The target is a CAP-Gly domain-containing protein, and the binder is a minibinder of 91 residues.

Target sequence: MYMWLLLQVLNKVLQVGDRCEVRVRGATARRGVVSFKGETKFREGIWIGITYDLPVGKNDGAVAGERYFQCADKHGGFVRPVDVETGDFPPLEDDMDEI

Starting binder: MSEGLRRFIEELLRFLEENIENGLNRRRFRRAFRRLYEKYAAGNLSRNERKFVLILREMFEEGEGDFRETVFFFIELFREILRLAEESEEY

A model of the two together, with the target as the first chain:
Amino acid sequence: MYMWLLLQVLNKVLQVGDRCEVRVRGATARRGVVSFKGETKFREGIWIGITYDLPVGKNDGAVAGERYFQCADKHGGFVRPVDVETGDFPPLEDDMDEI
Amino acid sequence: MSEGLRRFIEELLRFLEENIENGLNRRRFRRAFRRLYEKYAAGNLSRNERKFVLILREMFEEGEGDFRETVFFFIELFREILRLAEESEEY
Repeated sequence: MYMWLLLQVLNKVLQVGDRCEVRVRGATARRGVVSFKGETKFREGIWIGITYDLPVGKNDGAVAGERYFQCADKHGGFVRPVDVETGDFPPLEDDMDEI
Repeated sequence: MSEGLRRFIEELLRFLEENIENGLNRRRFRRAFRRLYEKYAAGNLSRNERKFVLILREMFEEGEGDFRETVFFFIELFREILRLAEESEEY
């Protein structure tokens, strides 16, 4: 019951396709696109799947054999809704990519 | 999560826990919500945090659902938000 209400609130706050900035405690801010929101099989609760602009994620949209979205490897990640801000976050283009 | 939102949620949760069985109604909740918002959150929230708070206000102001059930939902939601803010989990 509470999960359904939480999802309805979340649907009003952020959408798949939104540009975002992710701030997880102890990590540098990362930018990307919201690519998934909902429940998963790897851990309880609501998760936000992100396609990061840079290879600063942990996966390609799948975890433990279950696919939630698709992106380049190491560009995908899952974080909690509290760690995601949506808005005017222009795509990160790494013109200085190494090297 | 901003410090402003964290303090607002903490204090509002405490208020709800202390008052749910002590004659809490929409008017008392509205007054507390406004006071705590002005004290901790106003001017200190991100865009998404402001959207979240507005949705909470709409939920209790519109009054279409049972008020006590709405309060119990807020209590559980706020406990979960504070727990998740402590955990910093990623996959």

The site spans the target's N-terminal helix, including Y2, L5, V9 and V13, a strand carrying E85 and T86, and an aromatic pocket of F42, W47 and F78 near R43 and R80. The binder meets it with helices 3 and 4 and its C-terminal tail. All structures and binding effects here are model predictions, with no experiment behind them. Each variant is compared with the parent sequence, the best design up to that point, and edits always refer to the binder.

What happens when the tail takes E89N and Y91A? Binder E89 forms salt bridges with target R43 and R80, while Y91 lies against target F42, R43, W47 and F78. The variant ranks worse. N89 hydrogen-bonds to target R80, and A91 keeps the backbone hydrogen bond to target F78, but its only packing partner is target F42. Alanine probably leaves too much of the pocket empty, though the two edits cannot be separated.

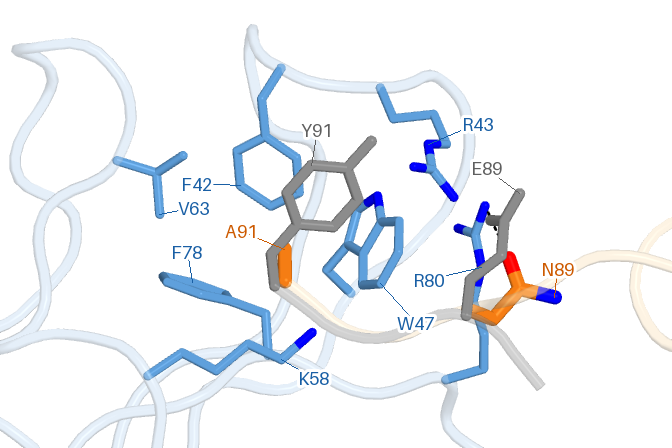
Y91A and E89N near target F42, R43, W47, F78 and R80, with old side chains in gray, new ones in orange and target residues in blue. Throughout, dashed lines are the polar contacts of just the one model drawn; some don't hold up in repeat predictions, and the text doesn't count them.

How does L77Y fare alongside E89D? Binder L77 only grazes target L6, and E89 pairs with target R43 and R80. The modelled interaction gets weaker. Y77 rests against target L6, the shorter D89 bridges only to target R43, and binder E76 loses target Y2. With gains and losses mixed, the contacts give no clear cause.

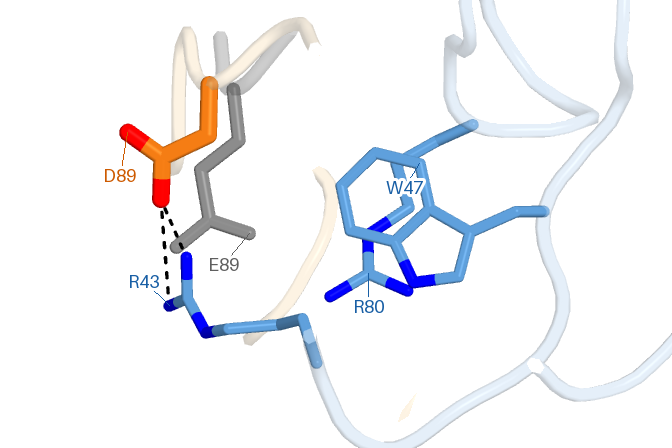
E89D beside target R43, W47 and R80.

What do N48L, F52Y and F73M do together? Binder N48 touches target V13 and hydrogen-bonds to target E85 and T86, F52 contacts target V9, and F73 lies against target Y2 and L5. This is a poorer predicted binder. Y52 reaches target V9, L10 and V13, but M73 only brushes the target helix, and L48 loses the bond to target T86. Leucine has no polar group to offer that strand, which may be part of the cost.

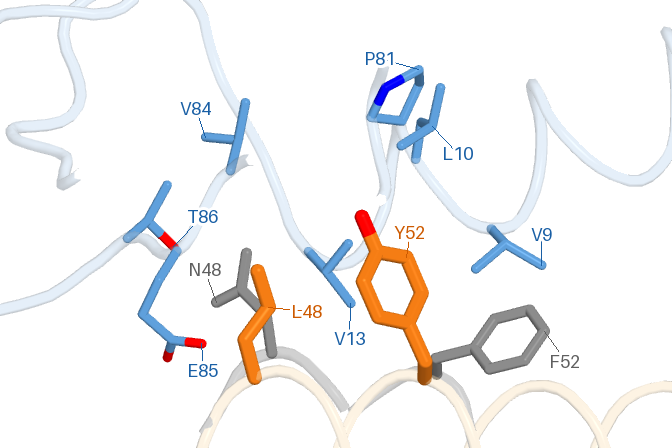
N48L and F52Y with target V9, L10, V13, E85 and T86.

What about three aromatic edits, N48Y, K51Y and E90W? Binder N48 bonds to the target strand, K51 hydrogen-bonds to the backbone of target V13, and E90 touches target V24 and V79 while pairing with target R30. The variant ranks far worse, and the model cannot place it reliably. There are no new contacts to interpret, but the large rings may crowd places that suit slimmer, polar side chains.

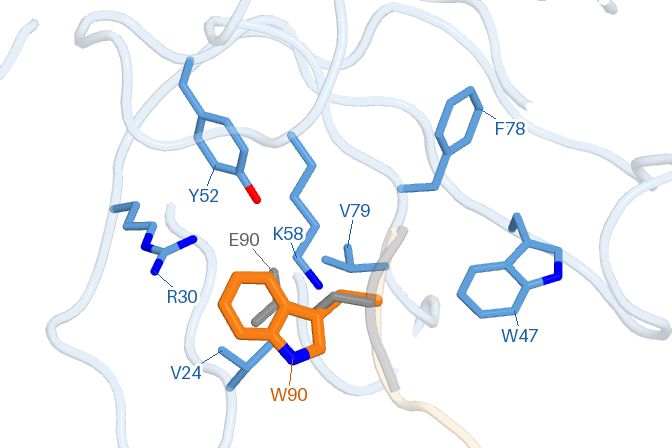
E90W among target V24, R30, K58 and V79.

How do L84M, E90D and Y91D compare with the parent sequence? Binder L84 leans on target R80, E90 pairs with target R30, and Y91 occupies the aromatic pocket. The variant is predicted to bind more weakly. M84 keeps the contact with target R80, and D90 bridges to target R30 and K58. D91, however, loses target R43, W47 and F78, including the backbone bond to F78. A short, charged side chain in a hydrophobic pocket is the likeliest problem.

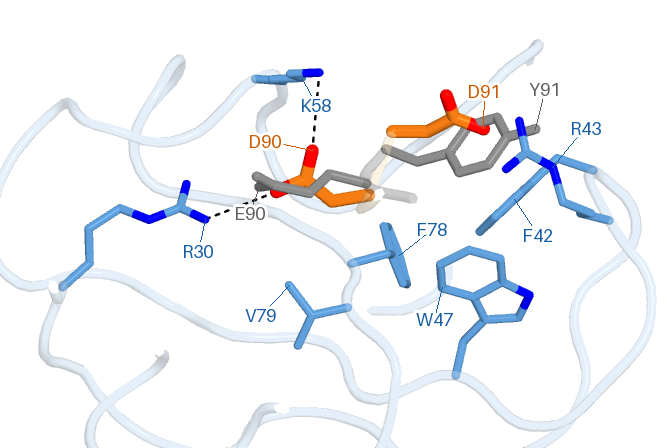
Y91D and E90D with target R30, F42, W47, K58 and F78.

What if the whole tip changes, through E89W, E90Q and Y91A? These binder residues supply salt bridges to target R43, R80 and R30 and the ring in the pocket. The variant is a far poorer predicted binder, with no dependable placement on the target. Removing both charges and the pocket residue plausibly leaves the tail without an anchor.

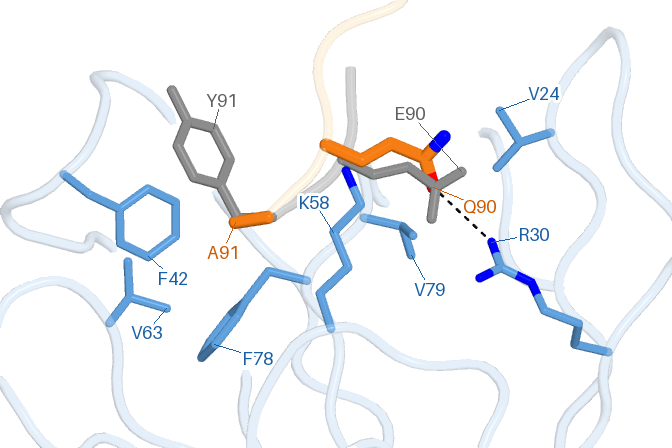
Y91A and E90Q near target R30, F42, V63 and F78.

What comes of pairing F52Y with M59E? Binder F52 contacts target V9, which M59 only skims. The variant ranks better and becomes the parent sequence. Y52 spreads across target V9, L10 and V13, E59 lies against target L5, and binder E87 gains a salt bridge to target R43. Broader coverage of the hydrophobic helix face is a reasonable explanation. F52Y also appeared in an earlier variant that ranked worse, so the accompanying edits matter.

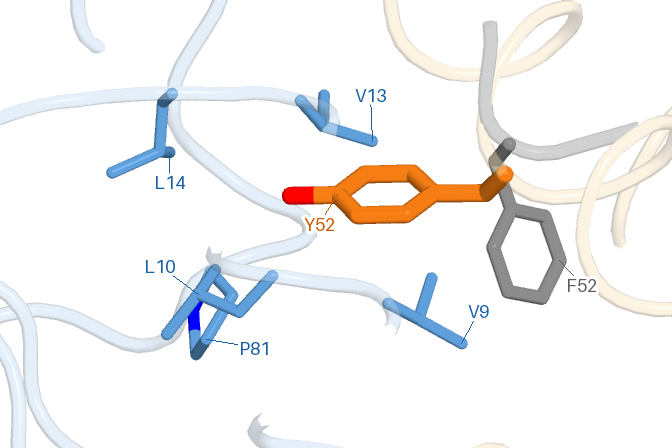
F52Y against target V9, L10, V13, L14 and P81.

What is the effect of R47M, E49A and E76V? Binder R47 hydrogen-bonds to target E85 through its backbone, E49 has no lasting target contact, and E76 just reaches target Y2. The variant is predicted to bind worse. M47 keeps the backbone bond, and V76 sits against target Y2. Elsewhere, binder E59 loses target L5 and binder E87 loses target R43, but the contacts at the edited positions do not explain the drop.

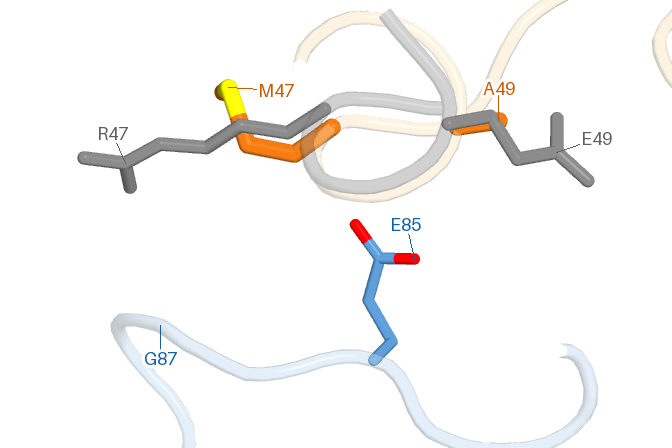
R47M and E49A near target E85 and G87.

Where do I55A, L84M and E89I lead? Binder I55 touches target V9 and K12, L84 rests on target R80, and E89 bridges target R43 and R80. The modelled interaction gets stronger, and all three edits carry forward. A55 and M84 keep their partners, while I89 lightly touches target R43, W47 and F78. Binder Y52 gains a hydrogen bond to the backbone of target P81, binder N48 one to the backbone of target T86, and binder E58 a salt bridge to target K12. The smaller alanine may let helix 3 settle closer. The salt bridges at position 89 are evidently dispensable here, so their loss alone is a weak explanation for earlier setbacks.

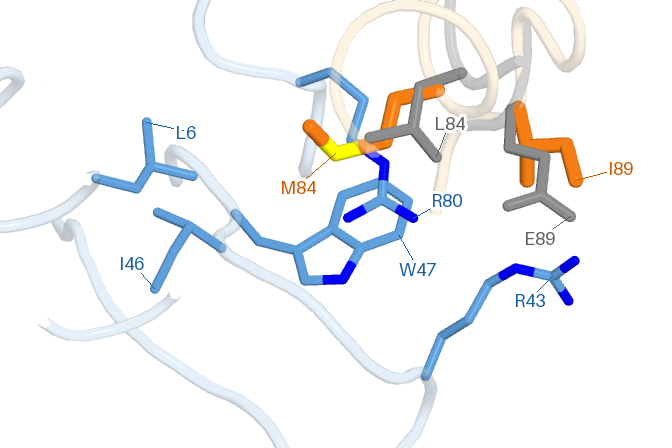
E89I and L84M with target L6, R43, W47 and R80.

How does the design respond to S46T, A85G and Y91I? Binder S46 hydrogen-bonds to target E85, A85 makes no regular contact, and Y91 sits among target F42, R43, W47, V63 and F78. This is a better predicted binder and the new parent sequence. T46 keeps its bond, and binder G85 and S88 now hydrogen-bond to target R25. I91 contacts target F42, W47 and V63, with backbone bonds to target N59 and F78. Isoleucine seems to supply the hydrophobic bulk that alanine and aspartate lacked, and glycine may help the chain turn toward target R25, though neither edit is tested alone.

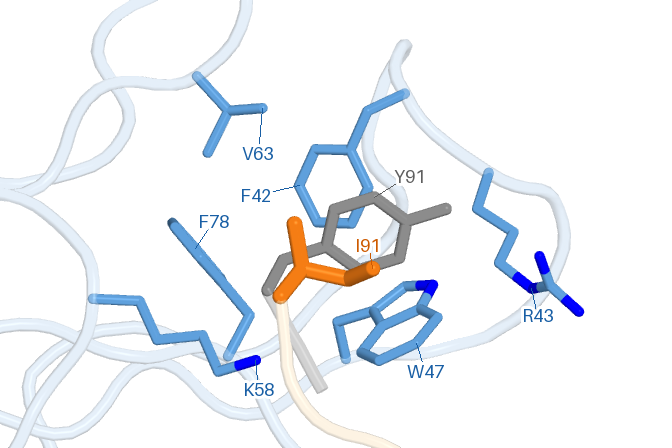
Y91I among target F42, W47, V63 and F78.

What do F73Q and E76G change? Binder F73 now touches target M1, and E76 touches target Y2. The variant ranks about the same, so the parent sequence stays. Q73 still meets target M1, while G76 hardly reaches target Y2. These contacts at the tip of the target helix probably contribute little.

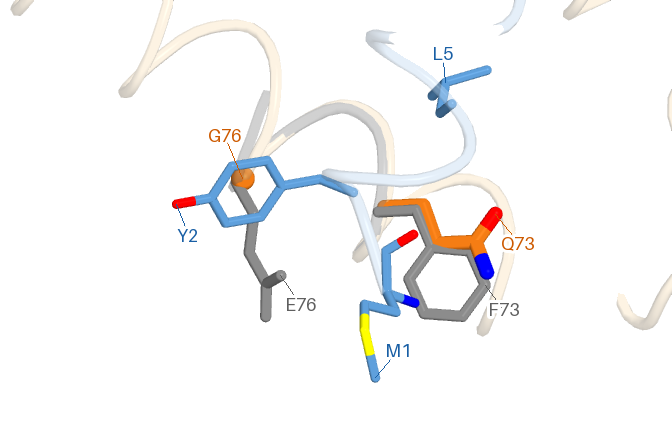
F73Q and E76G beside target M1, Y2 and L5.

What about R47H with K51R? Binder R47 hydrogen-bonds to the backbone of target T86 and, through its own backbone, to target E85. Binder K51 lies against target V13. Predicted binding is essentially unchanged, and neither edit is kept. H47 retains only the bond to target E85, while R51 adds hydrogen bonds to target V13 and T86. Gains and losses may simply cancel.

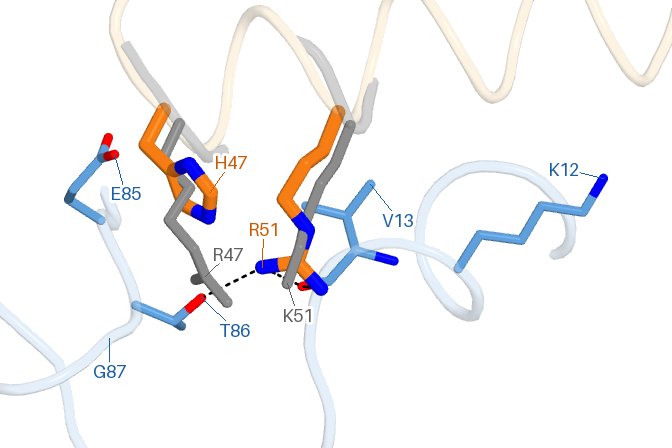
K51R and R47H near target V13, E85 and T86.

How do L56I, F73Q and L77V play out? Binder L56 grazes target V9, F73 touches target M1, and L77 contacts target Y2, L5 and L6. The variant ranks level with the parent sequence, which stays. I56 meets target V9, Q73 makes only glancing contacts, and V77 keeps the leucine's partners. A smaller aliphatic residue appears adequate at position 77.

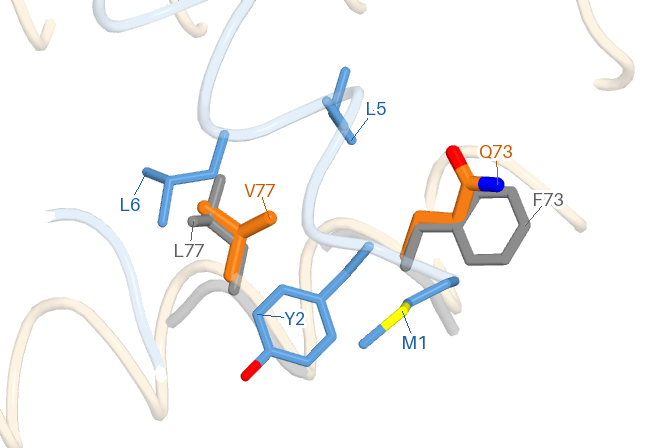
L77V and F73Q with target M1, Y2, L5 and L6.

What happens with F74R and L77P? Binder F74 rests against target L5, and L77 against target Y2, L5 and L6. The variant is predicted to bind far more weakly. R74 scarcely reaches target L5, P77 loses target L6, and binder Y52 loses target V9. Proline probably distorts helix 4, and arginine puts a charge at a hydrophobic contact; either could be responsible.

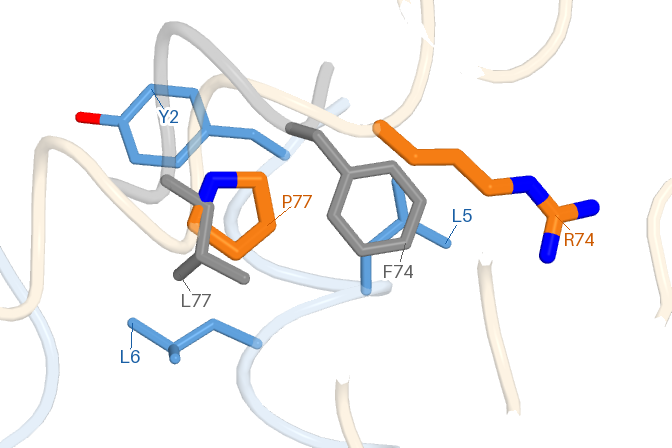
L77P and F74R beside target Y2, L5 and L6.

What follows from E76W and E87D? Binder E76 touches target Y2, and E87 forms salt bridges with target R43 and R80. The modelled interaction gets much weaker. W76 contacts target Y2, M3 and L6, but D87 reaches only target R43. On helix 3, binder Y52 and A55 lose target V9, and E59 loses target L5. The bulky tryptophan may shift the target helix away from helix 3, and the shorter acid may add to the cost.

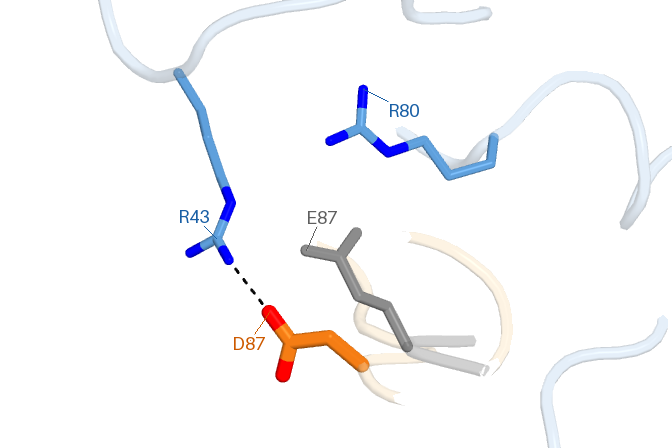
E87D near target R43 and R80.

What do E49G and I81L bring? Binder E49 makes no persistent target contact, and I81 only brushes target V82. The variant is predicted to bind more tightly, and both edits are kept. G49 also stays clear of the target, and L81 lightly touches target L6 and V82. Elsewhere, binder M1 gains a backbone hydrogen bond to target D83, and binder E59 meets target Q8. The edited residues' own contacts do not account for the gain, which may come from a small shift in how the helices sit.

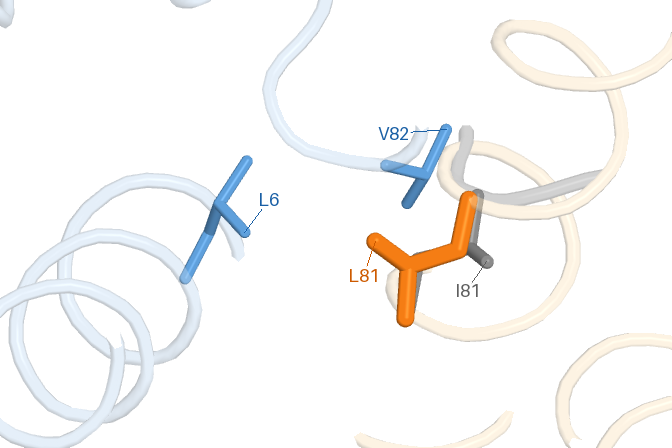
I81L beside target L6 and V82.

This last variant is the best overall. It ranks far better than the start, and its interface is predicted with confidence. It carries S46T, E49G, F52Y, I55A, M59E, I81L, L84M, A85G, E89I and Y91I.

Final binder: MSEGLRRFIEELLRFLEENIENGLNRRRFRRAFRRLYEKYAAGNLTRNGRKYVLALREEFEEGEGDFRETVFFFIELFRELLRMGEESIEI

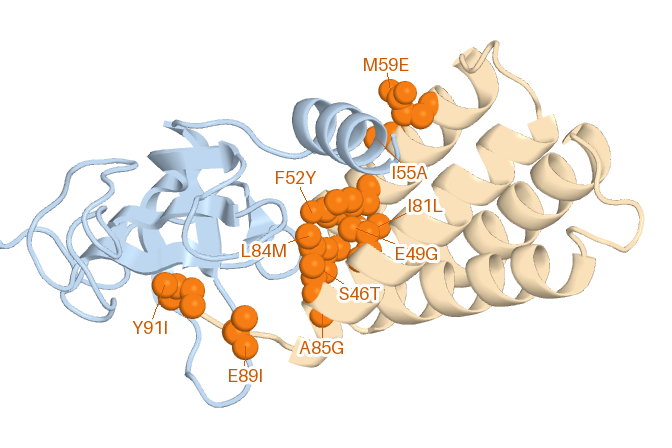
The whole final complex, with the target in pale blue, the binder in pale orange and side chains that differ from the start as orange spheres.

So what does this target want from a binder? Along its N-terminal helix, the predictions favor tyrosine at binder position 52 over target V9, L10 and V13, a small residue at 55, and hydrophobic side chains at 74 and 77 against target L5 and L6. Glutamates at binder positions 58 and 59 pair with target K12. At the target's E85 and T86 strand, they favor hydrogen bonds from a hydroxyl at binder position 46, the backbone at 47 and asparagine at 48.

In the tail, the predictions favor an acid at binder position 90 near target R30 and a sizeable hydrophobic residue at 91, nestled against target F42, W47 and V63 with its backbone bonded to target F78. Binder position 89 can be hydrophobic, and 73 tolerates glutamine. The edits to avoid are alanine or aspartate at 91, proline within helix 4, a charge at 74, and bulky aromatics at 48, 51, 76, 89 or 90. Every variant combines edits, so these preferences are inferences from combinations.